Side-chain substitutions in a minibinder against bacterial thioredoxin

A phenylalanine on a helix of bacterial thioredoxin lies amid the site addressed by this 74-residue minibinder. Other aromatic rings flank it on one side, and a methionine and several polar residues lie on the other.

Target sequence: MTQQLTKEEFLEKVFNFEEKKDWEYQGDKPALIDFYADWCGPCKMVAPVLEEISEEYGDKMHVYKVNTDEQQELSMAFGIQSIPSLLFIPMGEKPQMAQGALPKETLLQAMKEVLKVE

Starting binder sequence: SRLELRHDRRRLLRLLNHGEESFERAFRIHRAAFGDPAEPEAVARRKFRRLFNRWMAAITRRMRARVERLARAL

Predicted structure:
Amino acid sequence: MTQQLTKEEFLEKVFNFEEKKDWEYQGDKPALIDFYADWCGPCKMVAPVLEEISEEYGDKMHVYKVNTDEQQELSMAFGIQSIPSLLFIPMGEKPQMAQGALPKETLLQAMKEVLKVE
Amino acid sequence: SRLELRHDRRRLLRLLNHGEESFERAFRIHRAAFGDPAEPEAVARRKFRRLFNRWMAAITRRMRARVERLARAL
Repeated sequence: MTQQLTKEEFLEKVFNFEEKKDWEYQGDKPALIDFYADWCGPCKMVAPVLEEISEEYGDKMHVYKVNTDEQQELSMAFGIQSIPSLLFIPMGEKPQMAQGALPKETLLQAMKEVLKVE
Repeated sequence: SRLELRHDRRRLLRLLNHGEESFERAFRIHRAAFGDPAEPEAVARRKFRRLFNRWMAAITRRMRARVERLARAL
């Protein structure tokens, strides 16, 4: 089940940028964050795929989502220029961003390569 | 909705009124997440300024489009 994050939840679960100057992921498993908006058609097409991934891989990773209309500071800080954008957060390395409504097979490959989840 | 548009407008005005402070905070976060320590900060800052400006332009376009839709509905 994907979980929507507010700024405060992002600070607690992902990266406390109010207290840390360098990237320090706070989660216990790799994560995938979907930056979306309610008006965005392609975002609605990728959402069910991310729910499937959350259900299938929930013991190995977190799947979050961020509403860009509600969290404009986060969206700007992470350089969101188009939606959907997907932030891949590995353990112990800096995150990587992918743009667009990617097919499930592409997402699974990125999860394997970037998050080391299969 | 008219309420969503007023909320977005207030957020944009806040960013414009504190624009350099907002830029600096967002830049720091972005550099922490994606920055290359070998890249000079001045170069990274210039690149992020372009992203920030595009983001602000996109917000402005969405707000204008919402105002136009609301005007047609009234």

All structures here are generated by models, and all effects on binding are predicted from them rather than measured. Each trial makes one substitution in the baseline, the best binder so far, which at first is the starting design.

1. Problem: Binder I29, in helix 1, rests against target F17, A77 and F78. May I ask whether I29F is bad news for binding? Solution: Yes, it is predicted to be very bad news. No reliable bound pose emerges, perhaps because a rigid ring cannot fit where isoleucine sits.

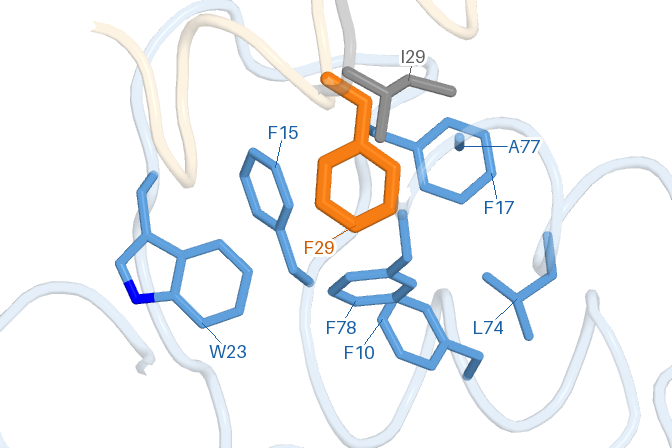
I29F near target F17, A77 and F78, with the old side chain gray, the new one orange and target residues blue. In every panel, a dashed line is a polar contact in that particular model; the text counts only contacts that most of the models share.

2. Problem: Binder H30, in helix 1, lies against target A77 and F78. Is the binder improved by H30T? Solution: It appears not; predicted binding worsens sharply. The binder cannot be placed with confidence, and threonine may be too short to replace the ring.

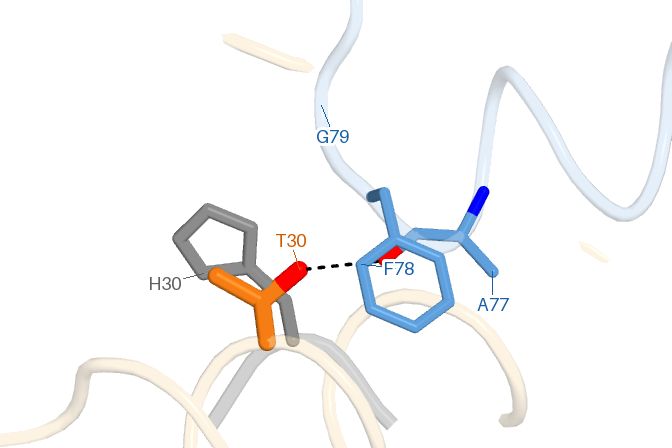
H30T beside target A77, F78 and G79.

3. Problem: Binder A32, late in helix 1, touches target F15 and D22. Describe the change in predicted affinity resulting from A32D. Solution: Predicted affinity falls steeply, leaving no dependable pose. A carboxylate probably suits neither the nonpolar F15 nor the negative D22.

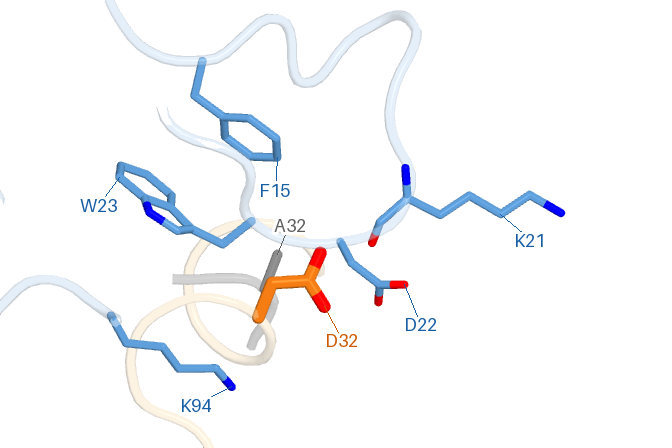
A32D with target F15, K21, D22 and W23.

4. Problem: Binder A33, in helix 1, nestles against target W23 and F78. True or false: A33Y makes the binder weaker. Solution: True, it is predicted to become far weaker. The bound arrangement is uncertain, but tyrosine plausibly crowds the target's rings.

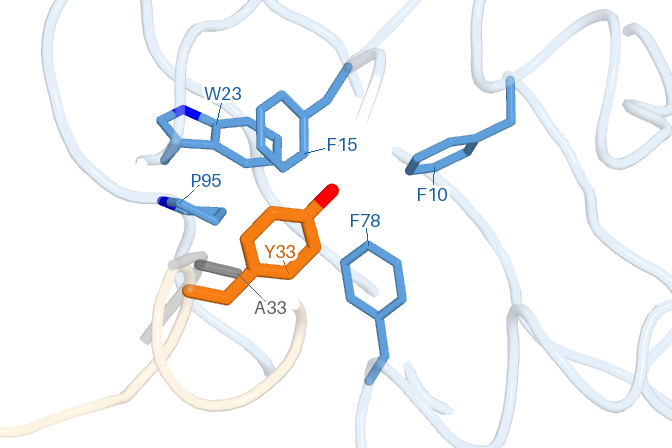
A33Y among target F15, W23, F78 and P95.

5. Problem: Binder H30 still meets target A77 and F78 in the baseline. Does H30I sacrifice binding strength? Solution: Yes, much of the predicted strength is sacrificed, and no convincing pose results. Like threonine, isoleucine branches near the backbone and may be a poor stand-in for a flat ring.

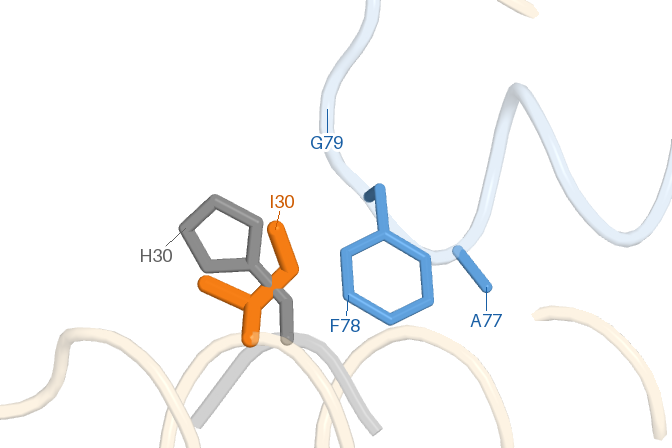
H30I beside target A77, F78 and G79.

6. Problem: Binder A32 offers only a methyl group to target F15 and D22. Would you say A32Y is bad news for binding? Solution: Yes, modelled binding is far worse, with no trustworthy pose. Since aspartate and tyrosine both fare badly, space may be the shared limit.

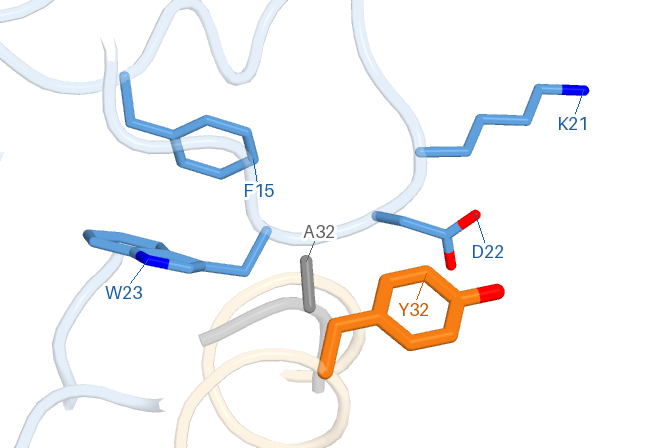
A32Y with target F15, K21, D22 and W23.

7. Problem: Binder R11, in helix 1, hydrogen-bonds to the backbone of target D69 and leans on Q72. Is the binder improved by R11L? Solution: It appears so; predicted binding strengthens, and R11L enters the baseline. Leucine touches target Q72 and M76, while binder H7 meets target D69 and binder D8 comes near that same negative charge. Nonpolar packing may outweigh the lost hydrogen bond.

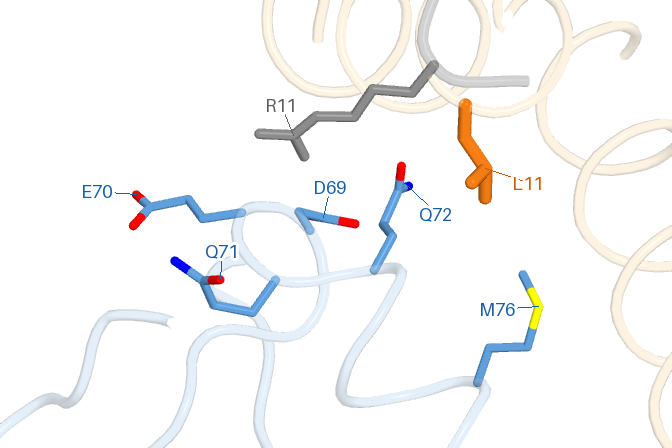
R11L near target D69, Q72 and M76.

8. Problem: Binder M63, in helix 2, has no lasting target contact. Describe how predicted affinity responds to M63Q. Solution: Predicted affinity falls. Glutamine only grazes target Q72, while binder H7 and D8 part from target D69, and binder L11 from target Q72. Methionine may help position the helices indirectly.

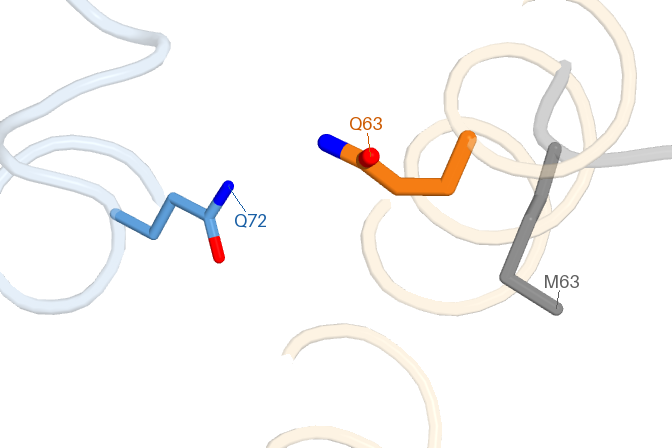
M63Q with target Q72.

9. Problem: Binder S22, in helix 1, makes no consistent contact with the target. True or false: S22I weakens the binder. Solution: False, it is predicted to become stronger, and S22I joins the baseline. Isoleucine lies against target E73, probably covering carbon atoms that serine cannot. Binder A33 gains target P95 and binder F48 gains target M76, although binder H7 and L11 lose their packing against target D69 and Q72.

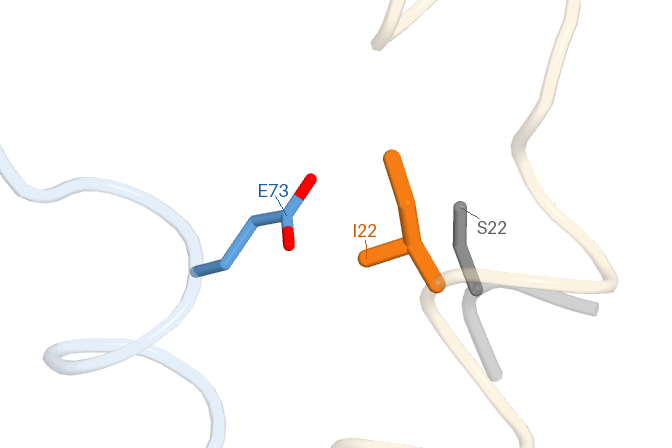
S22I beside target E73.

10. Problem: Binder R14, in helix 1, rests on target E73 and forms a salt bridge with it. Does R14L sacrifice binding strength? Solution: No, predicted strength is roughly preserved, and the baseline keeps R14. Leucine loses hold of the target, but binder H7 gains packing and a backbone hydrogen bond at target D69, which may compensate.

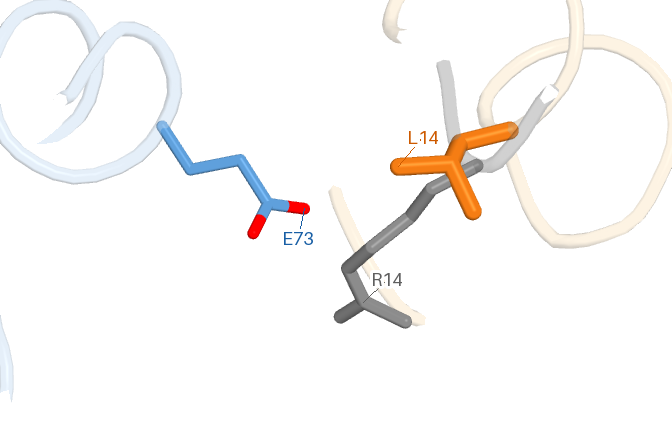
R14L beside target E73.

11. Problem: Binder W55, in helix 2, lies across target Q72 and M76. May I ask whether W55L is bad news for binding? Solution: No, it is predicted to be very good news, and W55L is carried forward. Leucine contacts target M76, G79 and Q81. Binder M56 and I59 now reach M76 as binder A26 and F48 leave it, suggesting that the smaller side chain lets helix 2 settle around the methionine.

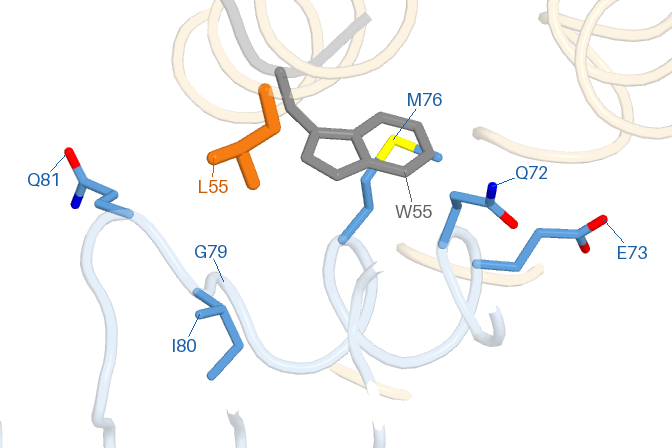
W55L among target Q72, M76, G79 and Q81.

12. Problem: Binder H30 remains against target A77 and F78. Is the binder improved by H30M? Solution: It appears not; predicted binding worsens. Methionine merely brushes A77. An unbranched replacement also loses, so histidine's particular shape or polarity probably matters.

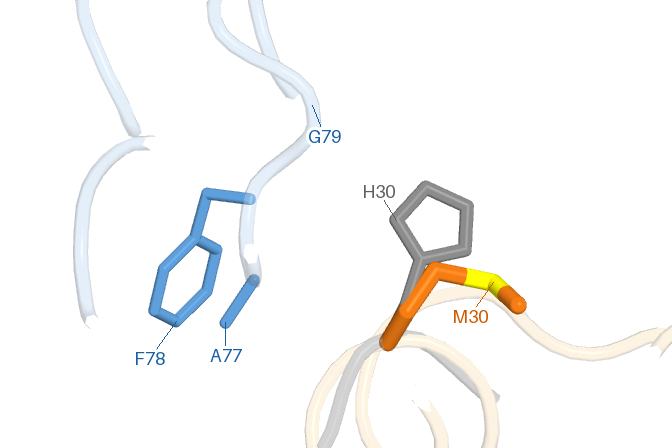
H30M beside target A77, F78 and G79.

13. Problem: Binder A33 now touches target W23 and P95. Describe the change in predicted affinity resulting from A33V. Solution: Predicted affinity holds about steady, and alanine stays. Valine adds target F15 and F78, but binder R25, I29 and F34 lose target F17, F78 and P95, respectively. The gains and losses may cancel.

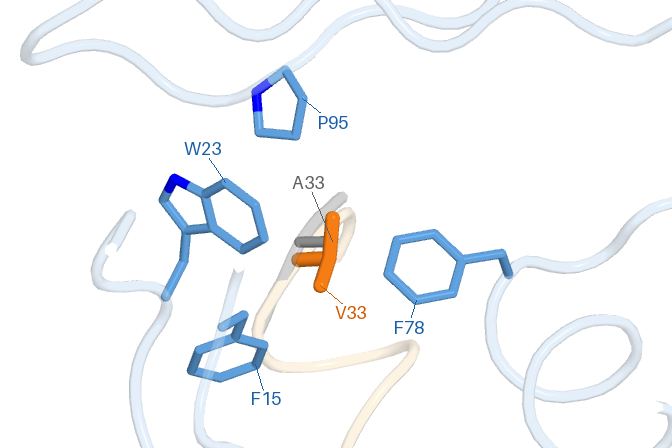
A33V among target F15, W23, F78 and P95.

14. Problem: Binder L3, early in helix 1, has no regular partner on the target. True or false: L3R makes the binder weaker. Solution: False; predicted binding barely shifts, and the baseline is unchanged. Arginine finds no partner either, presumably because the position is too far from the target.

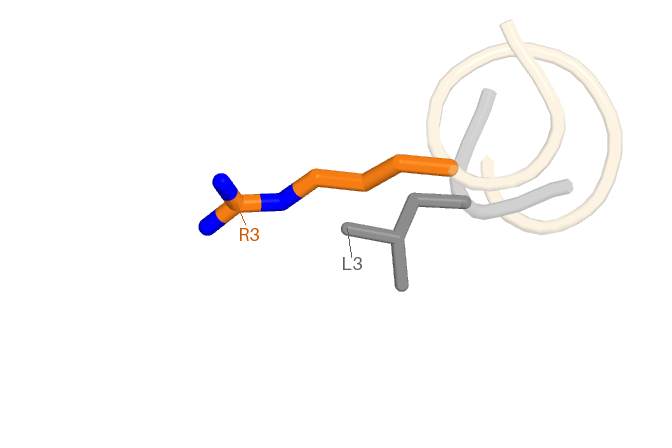
L3R, with no target residue close enough to be drawn.

15. Problem: Binder R54, in helix 2, only skims target Q81 in this baseline. Does R54L sacrifice binding strength? Solution: No, computed strength is about the same, and R54 stays. Leucine makes no stable contact, so the light touch on Q81 seems to contribute little.

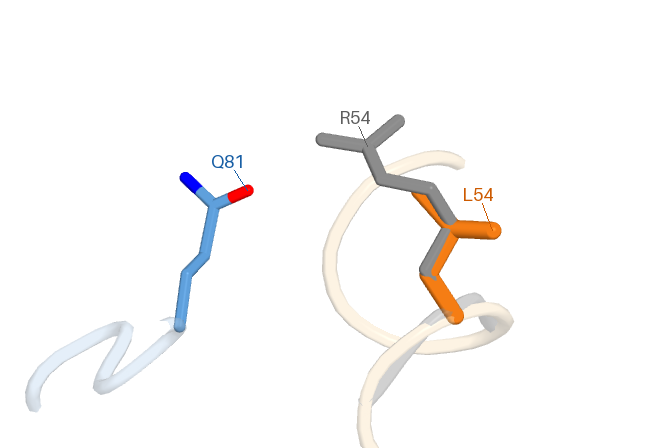
R54L near target Q81.

16. Problem: Binder L55 sits against target M76, G79 and Q81. If you don't mind my asking, is L55I bad news for binding? Solution: Yes, predicted binding weakens. Isoleucine keeps those partners and adds target I80, while binder I22 shifts from target E73 to M76. The contacts do not clearly explain the loss, though branching nearer the backbone may alter the fit.

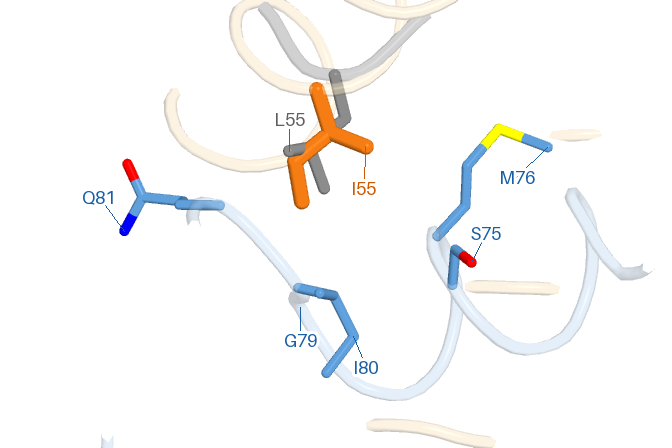
L55I among target M76, G79, I80 and Q81.

17. Problem: Binder A33 still lies against target W23 and P95. Is the binder improved by A33F? Solution: It appears not; predicted binding worsens greatly. The ring also reaches target F10, F15 and F78, but binder H30, A32 and F34 lose target F78, D22 and P95, respectively. With valine tolerated and tyrosine also costly, excess bulk is the likely cause.

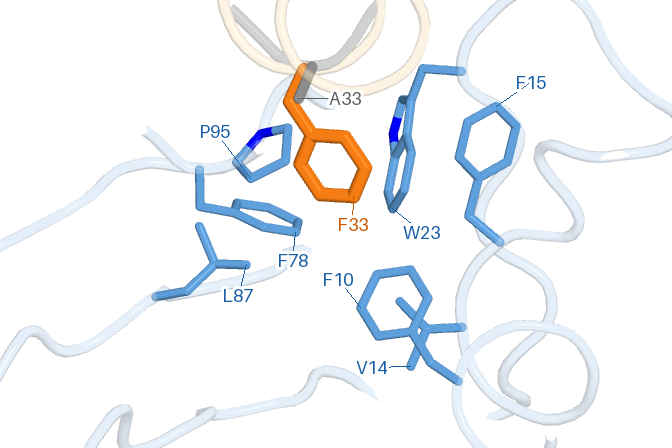
A33F among target F10, F15, W23, F78 and P95.

18. Problem: Binder L51, in helix 2, leans on target Q81. Describe what L51Y does to predicted affinity. Solution: Predicted affinity falls. Tyrosine keeps Q81, reaches target G79 and hydrogen-bonds to the backbone of target I80. These added contacts leave the decline unexplained.

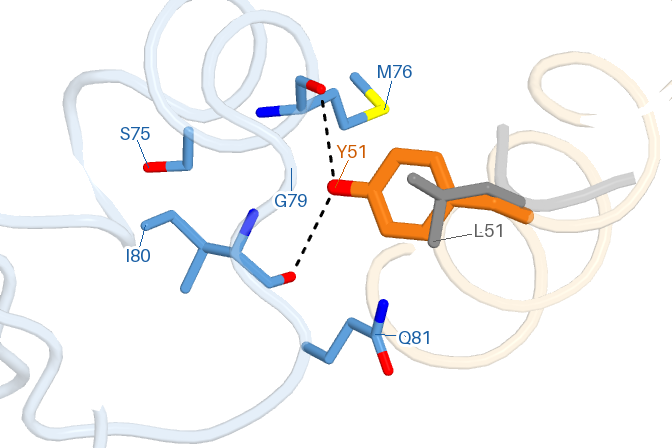
L51Y near target G79, I80 and Q81.

The best design in the series carries R11L, S22I and W55L. It is predicted to bind far better than the start, and its interface is modelled with confidence.

Final binder sequence: SRLELRHDRRLLLRLLNHGEEIFERAFRIHRAAFGDPAEPEAVARRKFRRLFNRLMAAITRRMRARVERLARAL

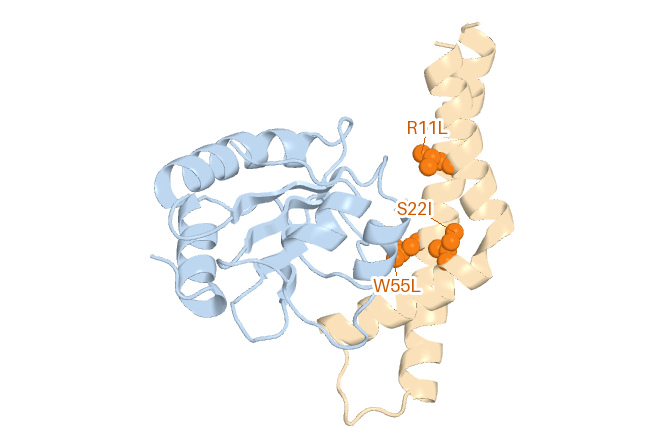
The whole final complex, with the target pale blue, the binder pale orange and the side chains changed by R11L, S22I and W55L as orange spheres.

The predictions favor a close fit in two regions. In the first, binder I29, H30, A32, A33 and F34 cover the aromatic patch around target F78. Among the residues tried, the preferences are isoleucine at 29, histidine at 30, alanine at 32, and alanine or valine at 33. In the second, binder F52, L55, M56 and I59 surround target M76 with nonpolar side chains, and leucine at 55 does better than tryptophan or isoleucine.

Around these regions, the predictions favor leucine at binder positions 11 and 51, isoleucine at 22 and methionine at 63, while positions 3, 14 and 54 accept either leucine or arginine. They argue against aromatic rings at 29, 32, 33, 51 and 55, a negative charge at 32, and the loss of H30. On this surface, a side chain that touches more of the target is not necessarily predicted to bind it better.